Scientist: How does an antibody grip a surface where charged side chains lie among hydrophobic ones, given that burying a charge costs energy unless it finds a partner? That is the problem at this largely helical site on a calcium-binding domain from Hexamita inflata.

The target sequence is: MPKYSIEQFENMFKEADVNKDHKISLPEIISYLLSKSMKVNEDRTKKYFAMFDKDQSQYLDIKEWVRLMEVLYGDE

The starting antibody Fv is: VH: QVQLVQSGAEVKKPGASVKVSCKAFGYTFTDYEIHWVRQAPGQGLEWVGWIDPKNDLTNYAQKFQGRVTMTRDTSISTAYMELSRLRSDDTAVYYCARFDFNQARLDIWGQGTMVTVSS VL: DIQMTQSPSSVSASVGDRVTIACRASESVIRGLNWYQQRPGKAPQLLIYAAKRLQSGVPSRFSGSGSGTDFTLTINSLQPEDFATYYCQQGLGYPLTFGGGTKLEIK

Predicted starting complex, target first:
């Protein structure tokens, strides 16, 4: 049974997007995850962030975030 | 009905190029990535790459980098895959498939296009 | 790249049998673990996504299970139309990767 639903990951994006610009950077992701006391594998996070950042903008939109969260925490 | 319809079989000589088309029906073409997967005779499935029709971004498997080009024409809801400098081990059925990014699945597949490379 | 190891490579079974096919991923692929059925001469068709969710129109005799890196596809009460090749596949990371396939043959 997965610990998180897609909707829960979407809500986490909205919470992490403090400046409400509908995008999130790698530093913001790491800061958010640490603030939630979640395990962070920085190498894995950086790898999949770069993979899902389709236009190399150094930000993820909500769909790309959900994919990243699925890879990092989808089995928990 | 939701479907993907591919162009017909191709026979090519080594060194040539082939361009396979994949026309989408029954859904908003720009909402889903189109992935290409090939299958050599009697073999398993091998991912070639994807194109996002909304923004024309692509991602290719390293094995095909430099030889494959994926394009689309949103006015006719059609994706294309062109493979150049063909060799005999490129002989395969080439499938296009719709990728549901949110569910991480290839939920609709084209019928396949046989590409035969022989001298 | 995420390696997908599928076993067995082939299995012979009779109509009415229960068949189990295994798939192992080199890293966790949970919600991106899919199963496809490919009948001879046809395109693959999505059978199960997110490890255990049945695609619309798929009979309930098919089920998926597993988590983390180890997954199974189970076919209960095998029917004649189920004789096909089955592939597991991860859709979370690029390149998308498939297991080697399991050919299910009539005994």

Colleague: All structures and binding outcomes here are computed rather than measured. Numbering is sequential along each chain, not by an antibody scheme. Binder residues are marked heavy or light, and the rest are the target's. Each round starts from the best design so far, the parent.

Scientist: How does heavy D52->I change affinity for the target?

Colleague: Probably lowers it. This CDR-H2 aspartate forms a salt bridge with target K54. Isoleucine cannot pair with a charge, which may explain the loss, and the variant has no reliable modelled placement.

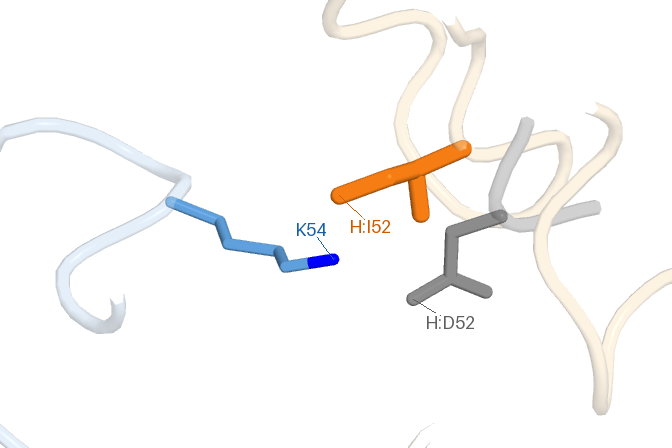
Heavy D52->I beside target K54, with the old side chain gray, the new one orange and target residues blue. These views use one predicted model apiece and draw its polar contacts as dashes; the text goes by what most predictions agree on, which may be fewer bonds.

Scientist: How would you classify the effect of light I30->F on binding?

Colleague: Sharply decreased, by prediction. The CDR-L1 isoleucine rests against target D75. A rigid ring may be too bulky there, though the variant's position is too uncertain to tell.

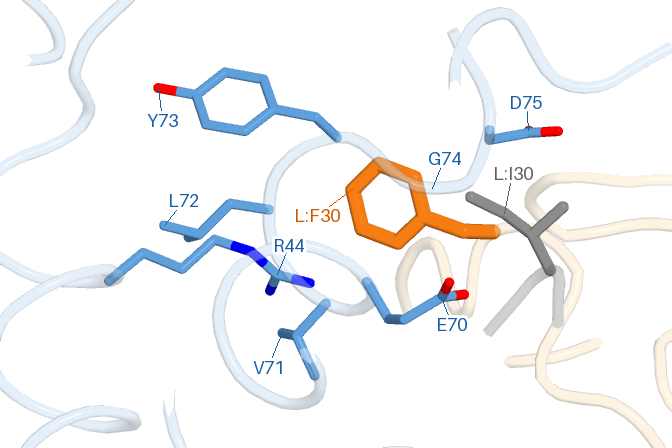
Light I30->F laid onto the parent's pose, near target R44, V71 and D75.

Scientist: Does the light K52->I variant bind more tightly than the parent?

Colleague: No, predicted binding is weaker. This CDR-L2 lysine only grazes target M1, and the variant cannot be placed with confidence. So faint a contact doesn't explain the loss.

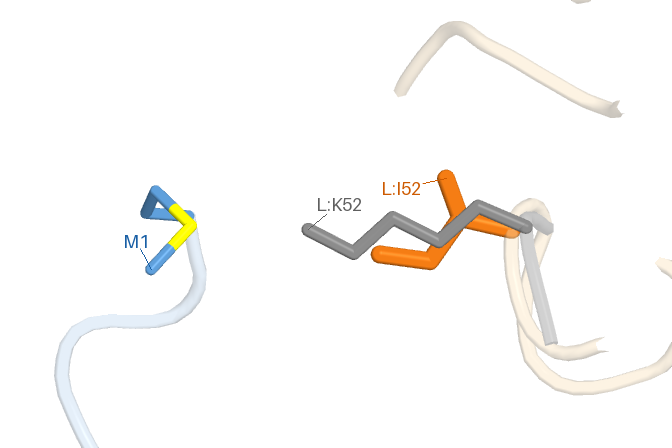
Light K52->I laid onto the parent's pose, near target M1.

Scientist: Does heavy F101->R hold the target more tightly?

Colleague: Seemingly not; its modelled grip loosens greatly, leaving no dependable pose. The CDR-H3 phenylalanine lies against target K63, E64 and R67, whose hydrocarbon stems can support a ring. Arginine plausibly brings unwelcome positive charge to that lysine and arginine.

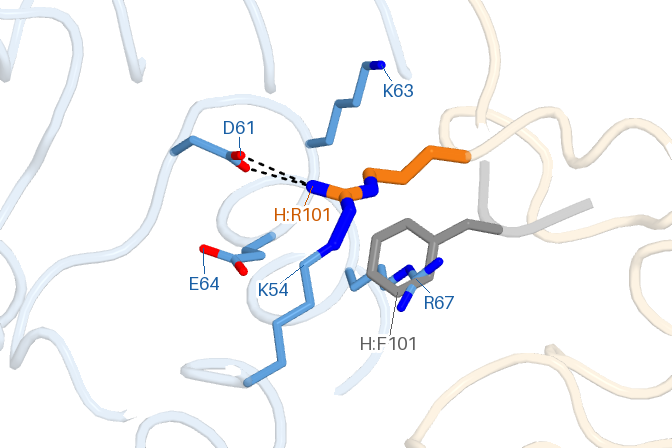
Heavy F101->R among target K54, D61, K63, E64 and R67.

Scientist: What verdict would you give heavy L57->Y?

Colleague: Neutral; predicted binding is flat. Either side chain at this CDR-H2 position leans on target K54 and D55, so the ring apparently adds little. Leucine stays.

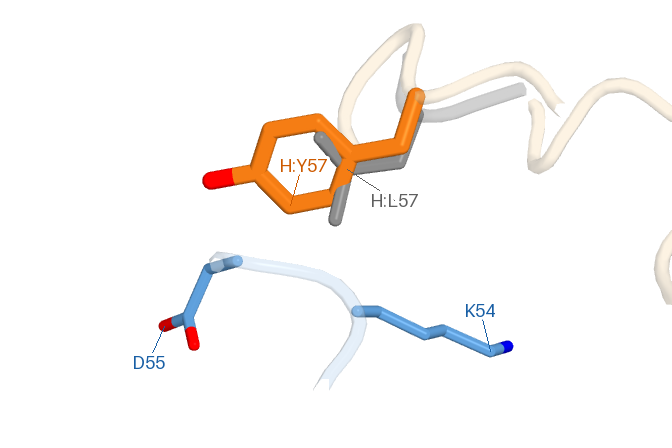
Heavy L57->Y beside target K54 and D55.

Scientist: Is the effect of heavy F101->W + light Y94->A positive, negative or null?

Colleague: Strongly negative in the prediction, with the complex left uncertain. Alanine removes the CDR-L3 ring that meets target M51 and F52, while tryptophan enlarges the ring beside K63, E64 and R67. Lost packing, crowding or both could be responsible.

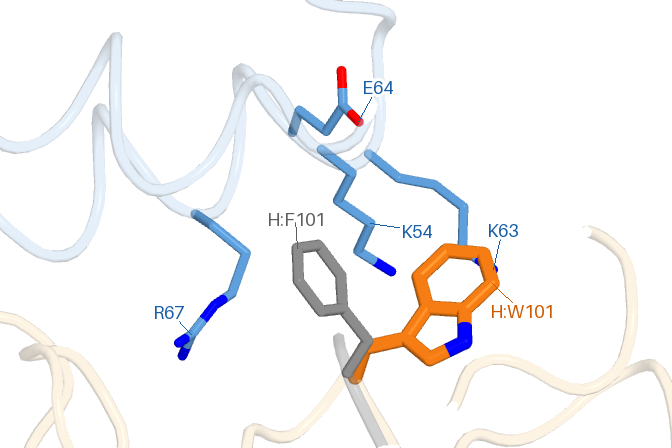
Heavy F101->W laid onto the parent's pose, near target K54, K63, E64 and R67.

Scientist: How does light R31->K change affinity?

Colleague: It is expected to fall steeply. The CDR-L1 arginine touches target P2, forms a salt bridge with E70 and hydrogen-bonds to the Y4 backbone. Lysine keeps the charge but yields no trustworthy pose, suggesting that arginine's reach and multiple hydrogen-bond donors matter.

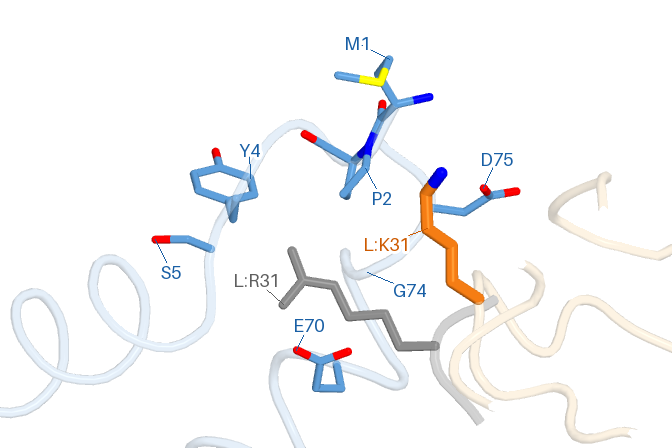
Light R31->K laid onto the parent's pose, near target P2, Y4 and E70.

Scientist: Is binding increased, decreased or unchanged by light G32->F?

Colleague: Increased, by prediction, so this becomes the parent. The CDR-L1 glycine has no lasting contact, whereas phenylalanine reaches target R67 and V71, probably burying more nonpolar surface.

The pose also shifts. Heavy D31 gains a backbone hydrogen bond with K63, heavy F101 meets K54, and light I30 moves from D75 to Y48. Light E27 loses its salt bridge with R44 and hydrogen bond to Y48. The benefit may therefore reflect the whole rearrangement.

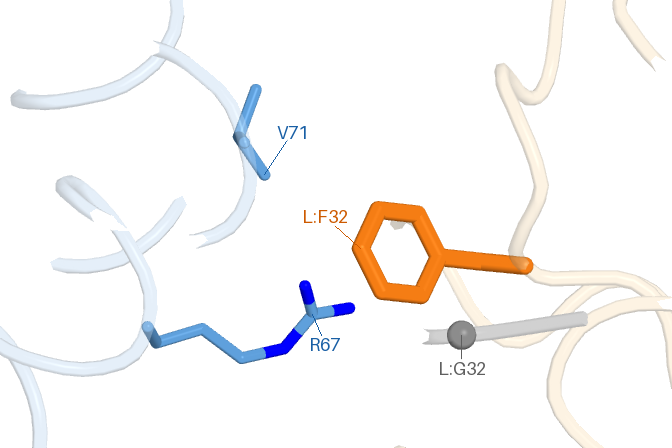
Light G32->F beside target R67 and V71.

Scientist: On this parent, does heavy F101->R give tighter binding?

Colleague: No, computed binding is again far weaker. The phenylalanine now contacts target F52, K54, K63, E64 and R67, with a backbone hydrogen bond to R67. Arginine gives no convincing arrangement, consistent with a poor match to these mostly positive neighbours.

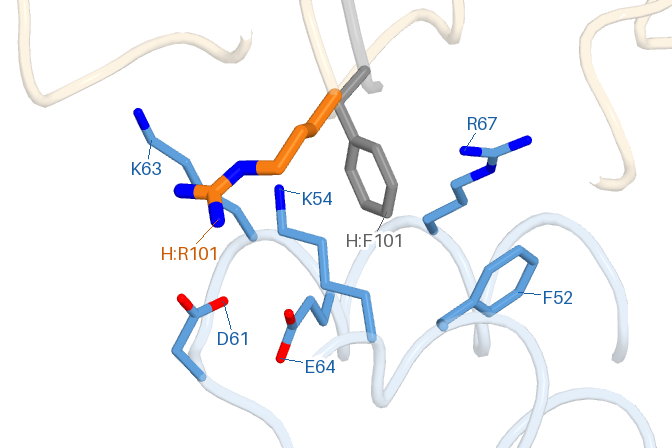
Heavy F101->R among target F52, K54, K63, E64 and R67.

Scientist: Does heavy N102->L hold on more tightly?

Colleague: Seemingly yes, in the model, and it is carried forward. The CDR-H3 asparagine touches target V66, while leucine spans V66 and K63. A nonpolar side chain probably suits the valine and the lysine's stem better. Elsewhere, light I30 gains V71, light L92 takes over F52 from heavy F101, and light F32 loses R67.

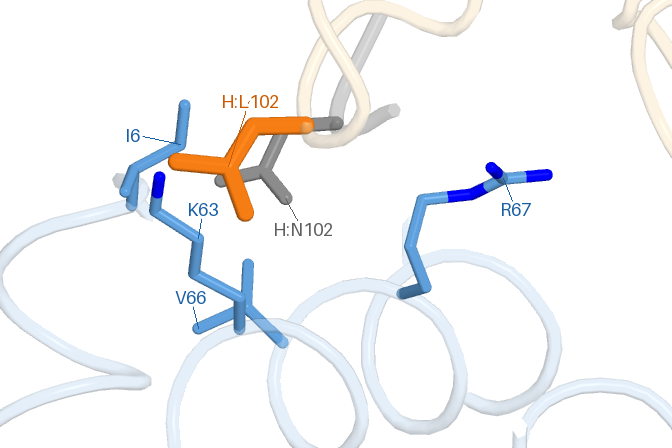
Heavy N102->L near target I6, K63, V66 and R67.

Scientist: What is your verdict on heavy D56->G?

Colleague: Neutral; computed binding hardly moves. Neither residue at this CDR-H2 position keeps a contact with the target, which may be why. The parent stands.

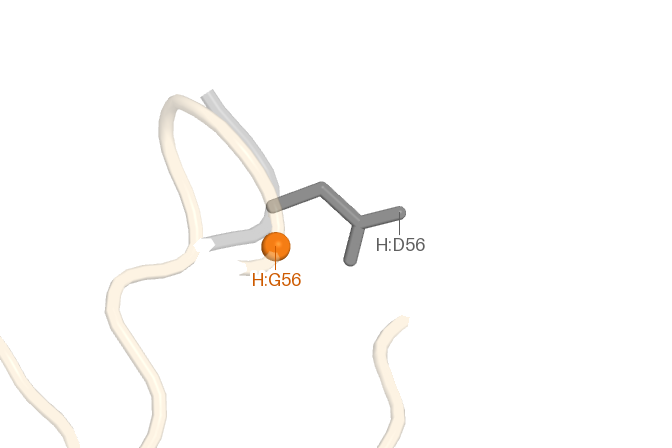
Heavy D56->G, with no target residue close enough to draw.

Scientist: Is heavy L102->I + heavy Q103->R positive, negative or null for affinity?

Colleague: Positive, as predicted, and both substitutions join the parent. Isoleucine keeps target K63 and V66 and adds I6. Next along CDR-H3, arginine settles against I6, which glutamine only brushes, and heavy F101 regains F52. Better coverage of I6 is a plausible reason, but neither substitution can be credited alone.

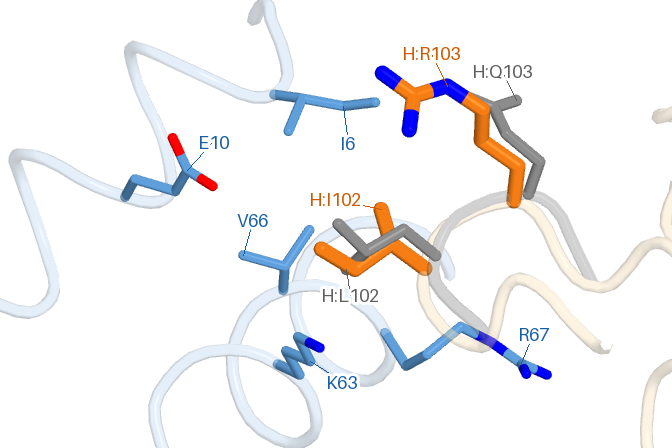
Heavy L102->I + heavy Q103->R near target I6, E10, K63, V66 and R67.

Scientist: What does heavy I102->D do to affinity?

Colleague: It lowers predicted affinity greatly. Aspartate keeps contact with target K63 and even forms a salt bridge there, but gives up I6 and V66. The ion pair apparently cannot repay the lost hydrophobic packing and the cost of stripping water from a carboxylate.

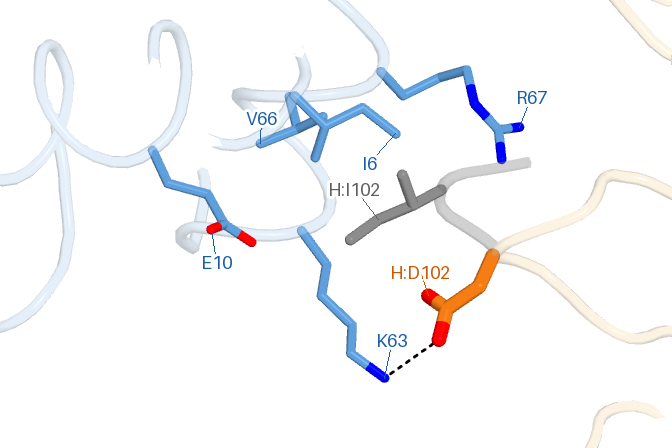
Heavy I102->D near target I6, E10, K63, V66 and R67.

Scientist: How would you classify light F32->Y?

Colleague: Essentially unchanged in modelled binding. Both rings sit against target V71, and the hydroxyl seems to add nothing useful. Phenylalanine stays.

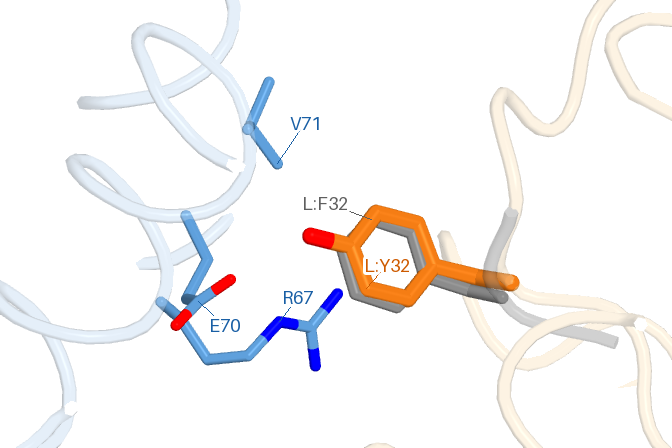
Light F32->Y beside target R67, E70 and V71.

Scientist: Does heavy R103->G + heavy A104->V bind more tightly than the parent?

Colleague: No, it is predicted to bind far more weakly, and its placement is unclear. Glycine removes the side chain lying on target I6 and may loosen CDR-H3. Valine adds bulk where alanine just skims R67. This round cannot separate their effects.

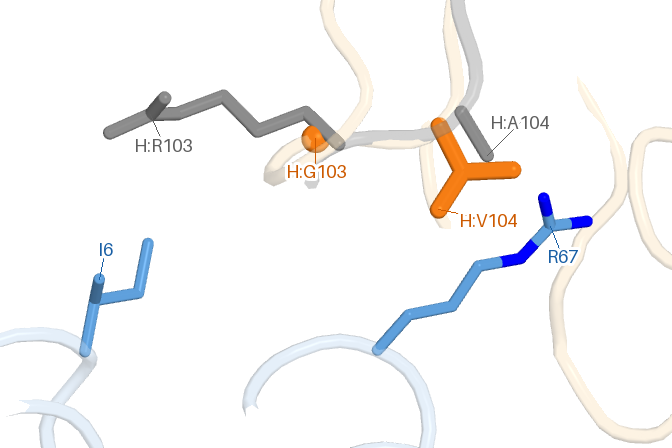
Heavy R103->G + heavy A104->V near target I6 and R67.

Scientist: Does light I30->L tighten the hold?

Colleague: Seemingly not; the computed grip stays similar. Both side chains contact target Y48 and V71, so this CDR-L1 position appears to tolerate different branching at equal size. Isoleucine is retained.

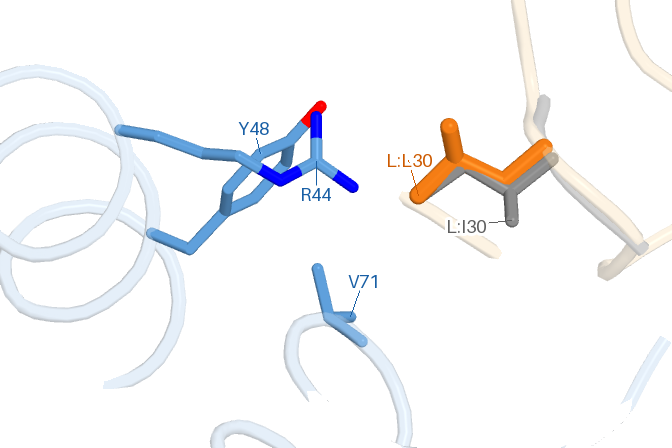
Light I30->L near target R44, Y48 and V71.

Scientist: What verdict would you give heavy E33->R + heavy F101->M?

Colleague: Very unfavourable; predicted binding drops sharply, and no credible pose emerges. The CDR-H1 glutamate pairs with target K54, which arginine would probably repel. Methionine replaces the ring nestled among F52, K54, K63, E64 and R67 with a flexible chain. Either or both could do the damage.

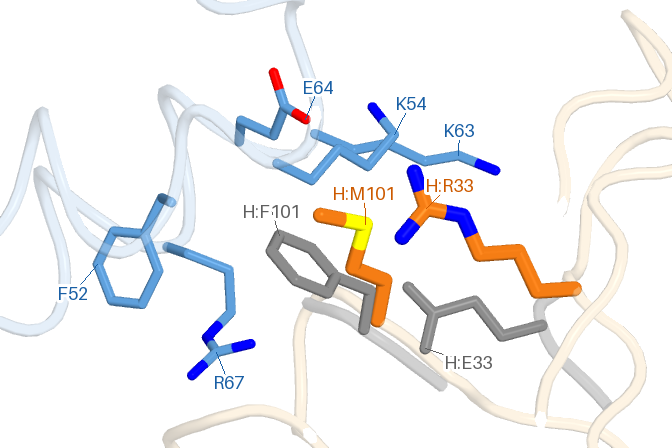
Heavy E33->R + heavy F101->M among target F52, K54, K63, E64 and R67.

Scientist: Which variant ranks highest overall?

Colleague: The one carrying light G32->F + heavy N102->I + heavy Q103->R. It is predicted to bind far better than the start, and its interface is modelled with confidence.

Its sequence is: VH: QVQLVQSGAEVKKPGASVKVSCKAFGYTFTDYEIHWVRQAPGQGLEWVGWIDPKNDLTNYAQKFQGRVTMTRDTSISTAYMELSRLRSDDTAVYYCARFDFIRARLDIWGQGTMVTVSS VL: DIQMTQSPSSVSASVGDRVTIACRASESVIRFLNWYQQRPGKAPQLLIYAAKRLQSGVPSRFSGSGSGTDFTLTINSLQPEDFATYYCQQGLGYPLTFGGGTKLEIK

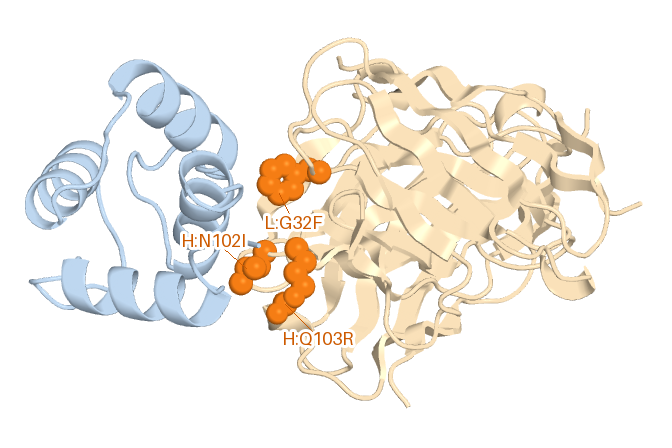
The whole final complex, with the target pale blue, the binder pale orange and side chains that differ from the start as orange spheres.

Scientist: So what does this target want from a binder?

Colleague: The predictions favour paired charges alongside nonpolar packing. Acidic heavy E33 and heavy D52 pair with target K54, flanked by heavy W50 and heavy L57. Light R31 pairs with E70, and lysine is a poor substitute in the starting design. Light G91 and light L92 make backbone hydrogen bonds with R67.

For packing, they favour phenylalanine at heavy 101, an aromatic ring at light 32 against V71, and isoleucine or leucine at light 30 against Y48 and V71. Over I6, K63 and V66, they favour a branched hydrophobic residue at heavy 102, best as isoleucine together with heavy R103.

They disfavour arginine at heavy 101, aspartate at heavy 102 and removing the acidic partners of K54. In the starting design they also disfavour phenylalanine at light 30 and isoleucine at light 52. The cautions against changing heavy E33, trimming light Y94 or heavy R103, and enlarging heavy A104 are less certain, because each rests on paired substitutions.